The target is the autoproteolytic subunit of DNA polymerase V, an error-prone translesion polymerase. Its binding site is made mostly of β-strands, with hydrophobic patches bordered by basic side chains.

Target sequence: MSKPEPTGDKRGKSAPPMAASGISAGFPSPADDYMEPGIDLNAELIRNPGSTFFGRVRGVSMKDAGIDEGDVLVIDRSLESRNGAVAVCFLDGEFTVKRISISPEGLFLLPANSDYHPIRITEENEFVVWGIVTYVIKKM

Starting minibinder, 68 residues: GFSEELEFLTPEELLELFPGPAYALINEDYTGKIYFEKDENGQYILTIYIYDKDDEYIKEVREELIPQ

A model of the two together, with the target as the first chain:
Amino acid sequence: MSKPEPTGDKRGKSAPPMAASGISAGFPSPADDYMEPGIDLNAELIRNPGSTFFGRVRGVSMKDAGIDEGDVLVIDRSLESRNGAVAVCFLDGEFTVKRISISPEGLFLLPANSDYHPIRITEENEFVVWGIVTYVIKKM
Amino acid sequence: GFSEELEFLTPEELLELFPGPAYALINEDYTGKIYFEKDENGQYILTIYIYDKDDEYIKEVREELIPQ
């Protein structure tokens, strides 16, 4: 079965010109306050096929981050971990999904569910940030 | 605990879980319709049509998935 209404009717062919005119040439300030929404799509969903993986969520520890049981995560192993990122982590023999918290107080894995507790990572743990969650796929 | 929070999927399992073309990618500014397909050469293909919050079409992303 072919895709429904996919490319045959997409609006506009290639992108509009650089919408350098998200601000018209004669339009002064506050032009700096606005960018045309259609110009910047930094959200390239999958950049490196060999580094992209998919995992089905089992559990609810991240429900308040919009990640529900049965959702599928898009996981990119080519991205660097950073404070605040949602990541698939390998911790003491098991995979888990948590938000990374990096601060002077230490490295913590934060759930997004008040029924779960933060996990402090120390030298005693076997810990790897396995990959960064870039997107959540939800069944319609 | 934290055990069993994630089950990794192969491209074949993705097609089984999402046999139809009707899935959306959720984030603050964009949504998407996602299609998982196997082409005539046996290659697994992911196609995503991306729309903004006003349902304006933005772009198509197409990617070959590597079997694991």

All structures and outcomes here are computed predictions, untested by experiment. Each trial swaps binder residues in the template, the best design so far, and swaps carry forward only where stated.

## Trial 1: E4Q/N27Y

Both swaps sit in loops: Glu4 grazes target Arg58 and Phe95, while Asn27 has no lasting partner. With E4Q/N27Y in place, predicted binding is about the same. Gln4 rests against target Glu94 and Tyr27 brushes target Ile39, but the binder shifts and loses contacts elsewhere, perhaps cancelling any gain.

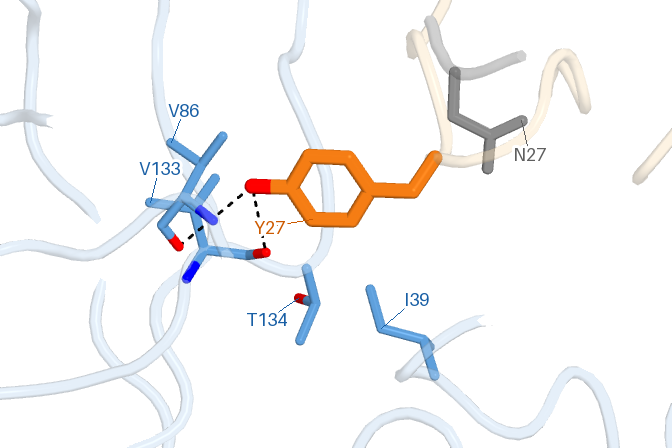
N27Y near target Ile39 and Val86, with the old binder overlaid on the new pose (old side chain gray, new orange, target residues blue). These views use one predicted model apiece and draw its polar contacts as dashes; a bond that most other predictions lack is treated as absent in the text.

## Trial 2: Y35F/E63W

Tyr35, on strand 3, touches target Pro4; Glu63, on strand 5, touches target Ile46 and Pro49. In the Y35F/E63W variant, modelled binding is weaker than the template's. The binder cannot be placed reliably, so neither the lost hydroxyl nor the bulky indole can be singled out.

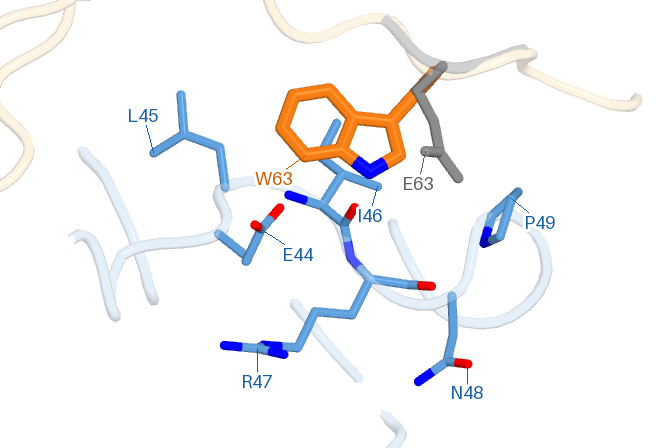
E63W laid onto the earlier pose, near target Ile46 and Pro49.

## Trial 3: L6Q/R62E

Leu6, on strand 1, nestles among target Gly55, Val57, Leu73, Val88 and Val97. Arg62, on strand 5, lies near the like-charged target Lys3. For L6Q/R62E, the prediction is that binding worsens. No dependable arrangement emerges. A polar amide in a hydrophobic pocket may cost more than relieving repulsion gains, though the swaps are not separated.

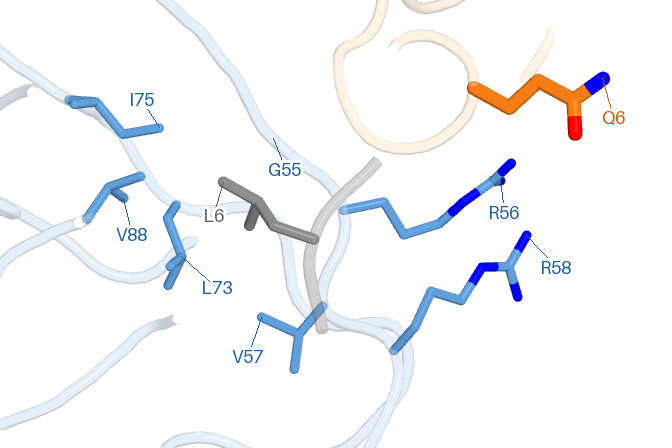
L6Q laid onto the earlier pose, among target Val57, Leu73 and Val88.

## Trial 4: E63Q

Glu63 lies against target Ile46 and Pro49. If the binder takes on E63Q, its engagement is expected to be preserved. Gln63 keeps both partners, suggesting that this contact does not need a charge.

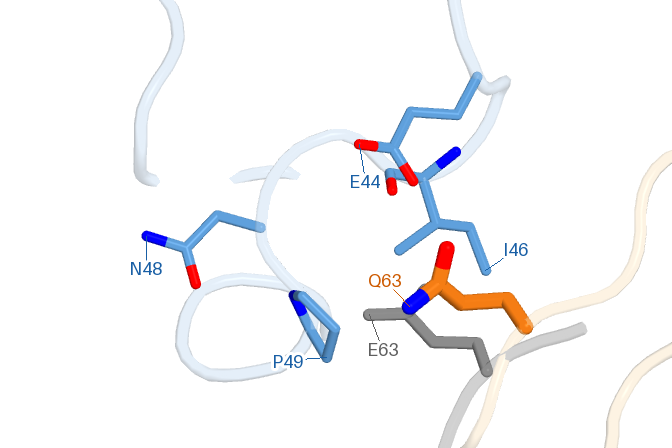
E63Q beside target Ile46 and Pro49.

## Trial 5: L25R

Leu25, on strand 2, skims target Tyr135 and Val136. On this prediction, L25R would make binding little different. Arg25 hydrogen-bonds to the backbone of target Ala65, a gain possibly offset by hydrophobic packing lost elsewhere as the binder moves.

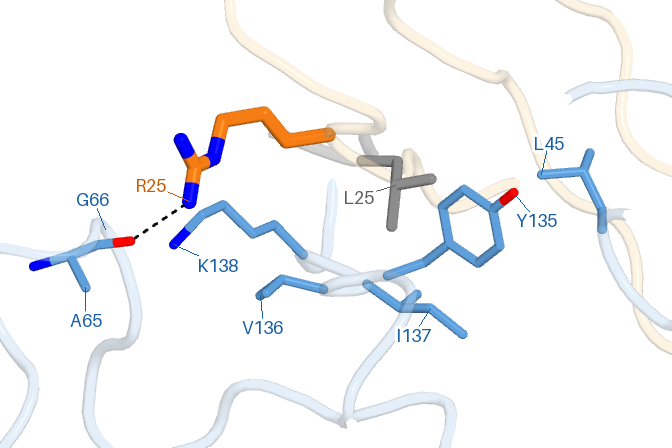
L25R near target Ala65, Tyr135 and Val136.

## Trial 6: F2L/E7K

Loop residue Phe2 grazes target Glu94 and Phe95. Glu7, on strand 1, pairs backbones with target Arg56 and forms salt bridges to it and target Arg58. With F2L/E7K, the binder is predicted to bind about equally well. Leu2 stays peripheral. Lys7 lies against Arg58 despite their like charges and keeps the backbone hydrogen bond, which may matter more than the salt bridges.

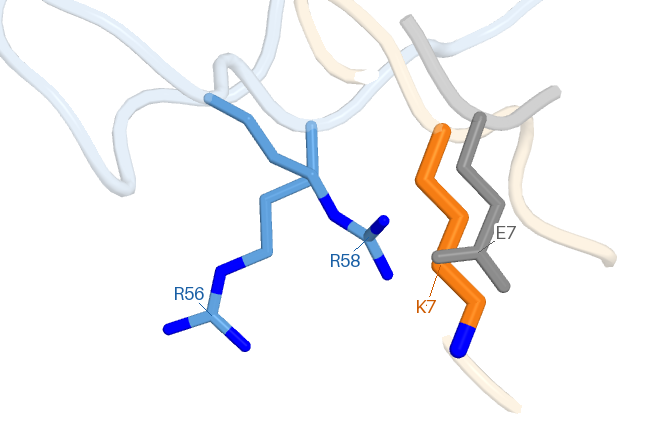
E7K beside target Arg56 and Arg58.

## Trial 7: F36L

Phe36, on strand 3, rests on target Phe54 and Ile137. In the F36L variant, computed binding is about as strong as before. The smaller leucine makes no persistent contact, so the ring's packing appears dispensable in this template.

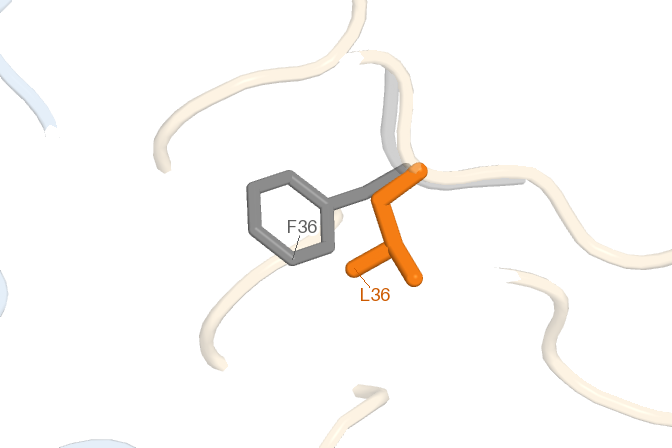
F36L with the old binder overlaid on the new pose and no target residue close enough to draw.

## Trial 8: Y57D

Tyr57 sits in a loop without a regular target partner. For Y57D, predicted binding holds. Asp57 is likewise unengaged, which probably explains why such different chemistry is tolerated.

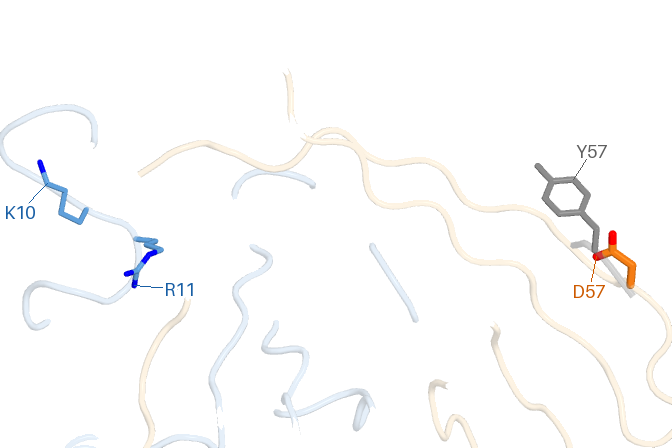
Y57D with target Lys10 and Arg11.

## Trial 9: K33I

Lys33, on strand 3, has no sustained contact with the target. If the binder takes on K33I, its engagement is predicted to be greatly enhanced, and this variant becomes the template. Ile33 meets target Met140, and a branched hydrocarbon plausibly suits methionine better than a charged lysine does. The binder also resettles: its Leu17 reaches target Arg56 and Lys139, and its Leu46 moves from target Ile46 to Phe54.

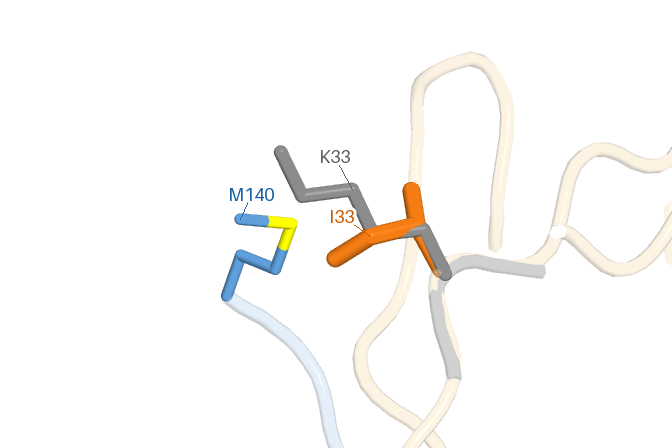
K33I beside target Met140, with the old binder overlaid on the new pose.

## Trial 10: Y35K

In the new template, Tyr35 has no consistent target partner. On this prediction, Y35K would make binding weaker. Lys35 finds none either, so local contacts do not explain the result. The effect may be indirect, since the binder moves and its Pro21 leaves target Met140.

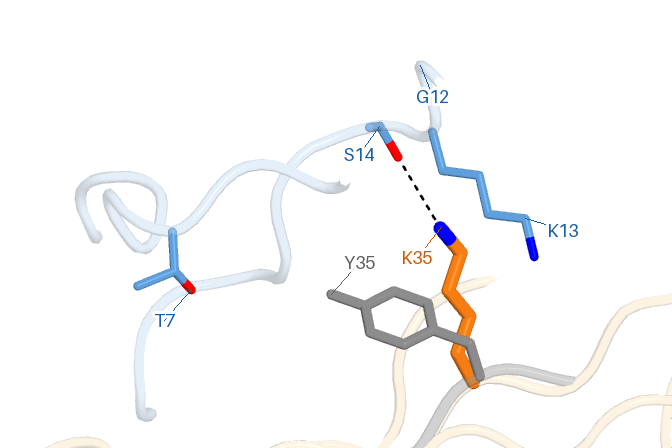
Y35K with target Thr7, Lys13 and Ser14.

## Trial 11: E7Y/T31W

Glu7 pairs backbones with target Arg56 and forms a salt bridge to target Arg58; Thr31, on strand 3, is unengaged. With E7Y/T31W in place, the binder is expected to bind better, and both swaps enter the template. Tyr7 keeps the backbone pairing while lying against and hydrogen-bonding to Arg58. Trp31 reaches target Met18. Either ring could supply the gain by covering more surface.

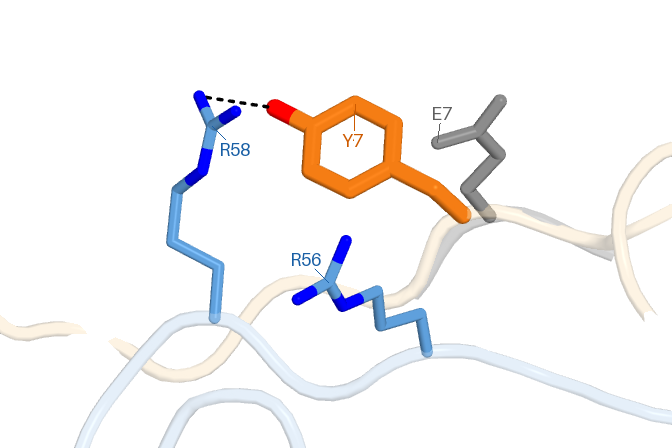
E7Y beside target Arg56 and Arg58.

## Trial 12: E63Q

Glu63 now leans on target Ile46. In the E63Q variant, modelled binding roughly matches the template's. Gln63 retains that contact, again suggesting that charge matters little here.

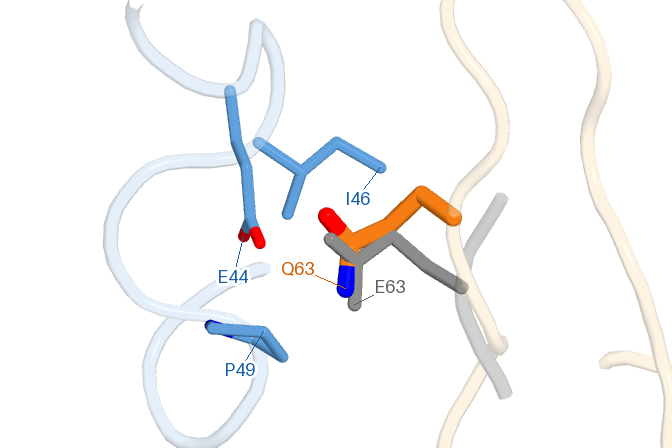
E63Q near target Glu44, Ile46 and Pro49.

## Trial 13: D54L

Asp54 occupies a loop and makes no stable target contact. For D54L, predicted binding worsens sharply. Leu54 makes none either, leaving no direct explanation. Aspartate often stabilizes turns, so its loss may disturb the binder's shape; elsewhere, contacts with target Phe53 and Leu45 are lost.

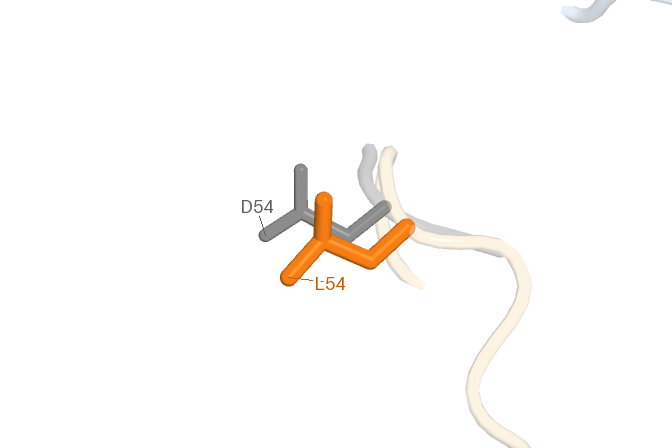
D54L with the old binder overlaid on the new pose and no target residue within drawing range.

## Trial 14: F18R/E28D/E64V

Loop residue Phe18 sits against target Val72, Ile137 and Lys139. Glu28, in another loop, brushes target Ser29, and Glu64, on strand 5, brushes target Pro49. If the binder takes on all three swaps, its engagement is expected to be severely impaired.

Arg18 keeps target Ile137 and hydrogen-bonds to the backbone of target Lys138, but loses its other partners, as does the binder's Leu17. Asp28 is unengaged and Val64 remains marginal. Replacing an aromatic ring with a charge on this largely hydrophobic patch is the likeliest cause, though it is not isolated.

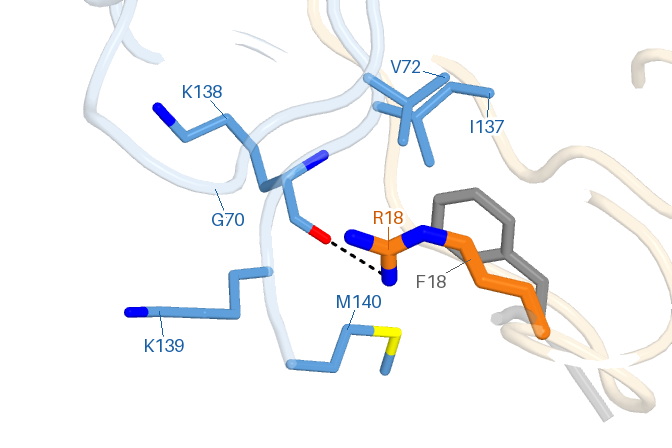
F18R among target Val72, Ile137, Lys138 and Lys139.

## Trial 15: E4R/Y7D

Glu4 now touches target Val57 and Val97 and hydrogen-bonds to target Ser61; Tyr7 engages target Arg56 and Arg58. On this prediction, E4R/Y7D would leave binding much the same. Arg4 only skims Arg58. Asp7 keeps the backbone pairing and forms a salt bridge to Arg58, possibly compensating for the lost contacts.

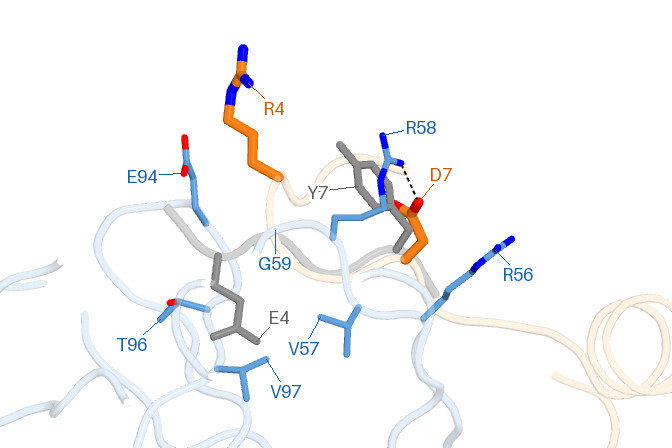
Y7D and E4R near target Arg56, Val57 and Arg58.

## Trial 16: F8N/L14F

Phe8, on strand 1, lies among target Phe53, Phe95 and Trp130; Leu14, in the helix, touches target Phe54. With F8N/L14F in place, predicted binding is far worse. The binder's placement is uncertain. Small, polar asparagine probably cannot fill the aromatic cluster, although crowding by the binder's Phe14 could contribute.

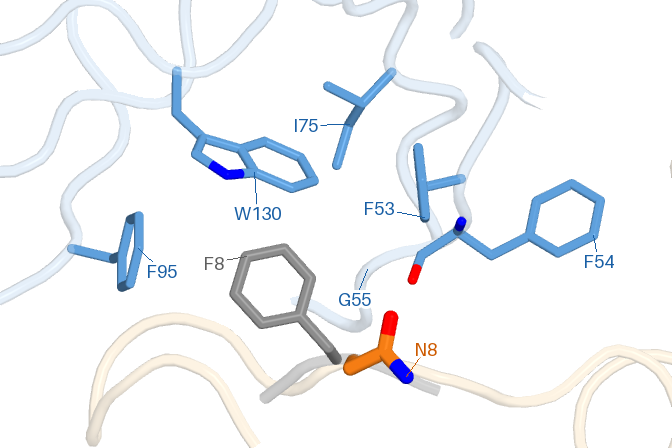
F8N with target Phe53, Phe95 and Trp130.

## Trial 17: Y7E/I34A/E60H

Tyr7 engages target Arg56 and Arg58, Ile34 on strand 3 touches target Ile137, and Glu60 on strand 5 grazes target Arg11. In the Y7E/I34A/E60H variant, computed binding is far stronger, making it the template.

Glu7 keeps only the backbone pairing, Ala34 still touches Ile137, and His60 is unengaged. The binder repositions, bringing its Glu63 against target Arg47. The smaller alanine might allow closer seating, but the contacts do not clearly explain the gain, and no single swap can be credited.

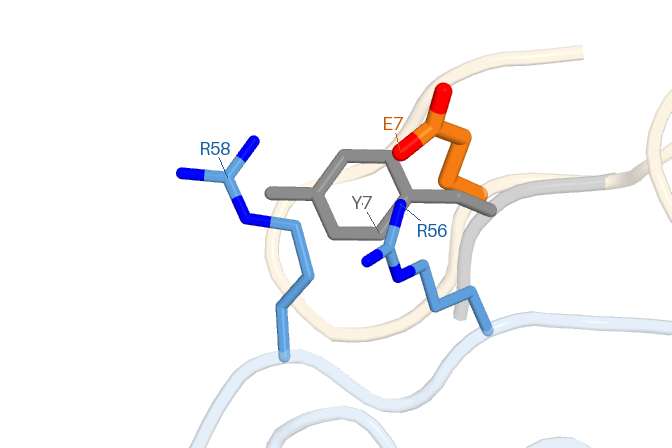
Y7E beside target Arg56 and Arg58.

## Trial 18: Y57L/K59M

Tyr57 now rests on target Pro30, while Lys59, on strand 5, skims target Tyr34. For Y57L/K59M, modelled binding holds. Leu57 brushes target Leu41; Met59 pairs backbones with that residue and lies against target Pro30, Ala31, Tyr34 and Leu45. The added contacts bring no clear benefit, perhaps because they partly replace the tyrosine's.

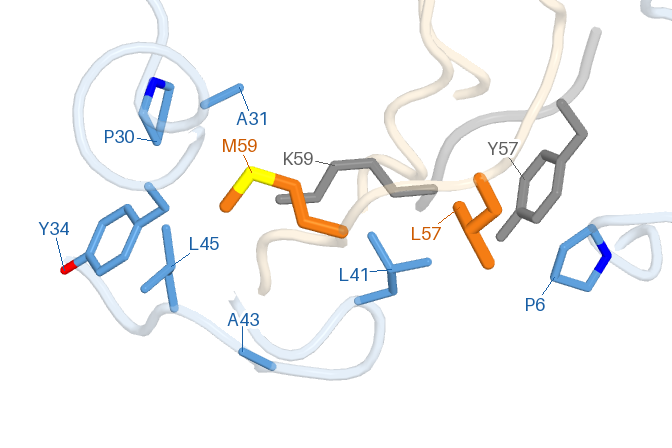
K59M and Y57L near target Pro30, Tyr34, Leu41 and Leu45.

## Trial 19: L46P/Y49R/I50K

All three positions lie on strand 4. Leu46 rests on target Phe54, Tyr49 grazes target Met18 and Ala19, and Ile50 brushes target Tyr135. If the binder takes on these swaps, its engagement is predicted to be greatly impaired. No trustworthy placement results. Proline lacks the backbone NH used in strand pairing and may disrupt the sheet, though the new charges could also hurt.

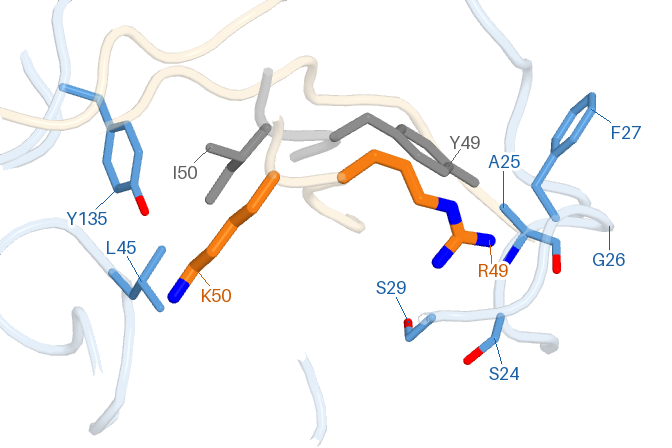
Y49R and I50K laid onto the earlier pose, near target Phe27, Leu45 and Tyr135.

## What this target wants

The best design is the trial 17 variant, predicted to bind far better than the start. It carries T31W/K33I/I34A/E60H, with position 7 back at glutamate.

Final sequence: GFSEELEFLTPEELLELFPGPAYALINEDYWGIAYFEKDENGQYILTIYIYDKDDEYIKHVREELIPQ

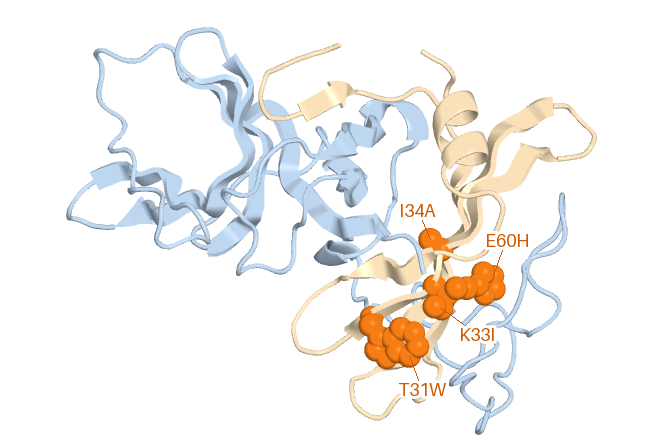
The final complex, with the target pale blue, the binder pale orange and side chains that differ from the start as orange spheres.

The predictions favor backbone pairing along two stretches: binder Glu5, Glu7 and Leu9 with target Arg58, Arg56 and Phe54, and binder Tyr23 and Leu25 with target Lys138 and Val136. The acidic Glu5 also forms a salt bridge to target Lys98.

Around this frame they favor hydrophobic side chains: an aliphatic residue at position 6 for target Leu73 and Val88, an aromatic at 8 for target Phe53, Phe95 and Trp130, and another at 18 for target Val72 and Ile137. Leucines at 14 and 46 cover target Phe54. Those preferences are inferred from combined swaps; isoleucine at 33, against target Met140, is the only gain traced to a single swap.

Binder position 7 accepts varied side chains while its backbone stays paired, and 63 accepts glutamate or glutamine. The predictions argue against polar residues at 6, 8 and 18 and proline in strand 4. They also disfavor leucine at 54 and lysine at 35, even where those positions make no direct contact with the target.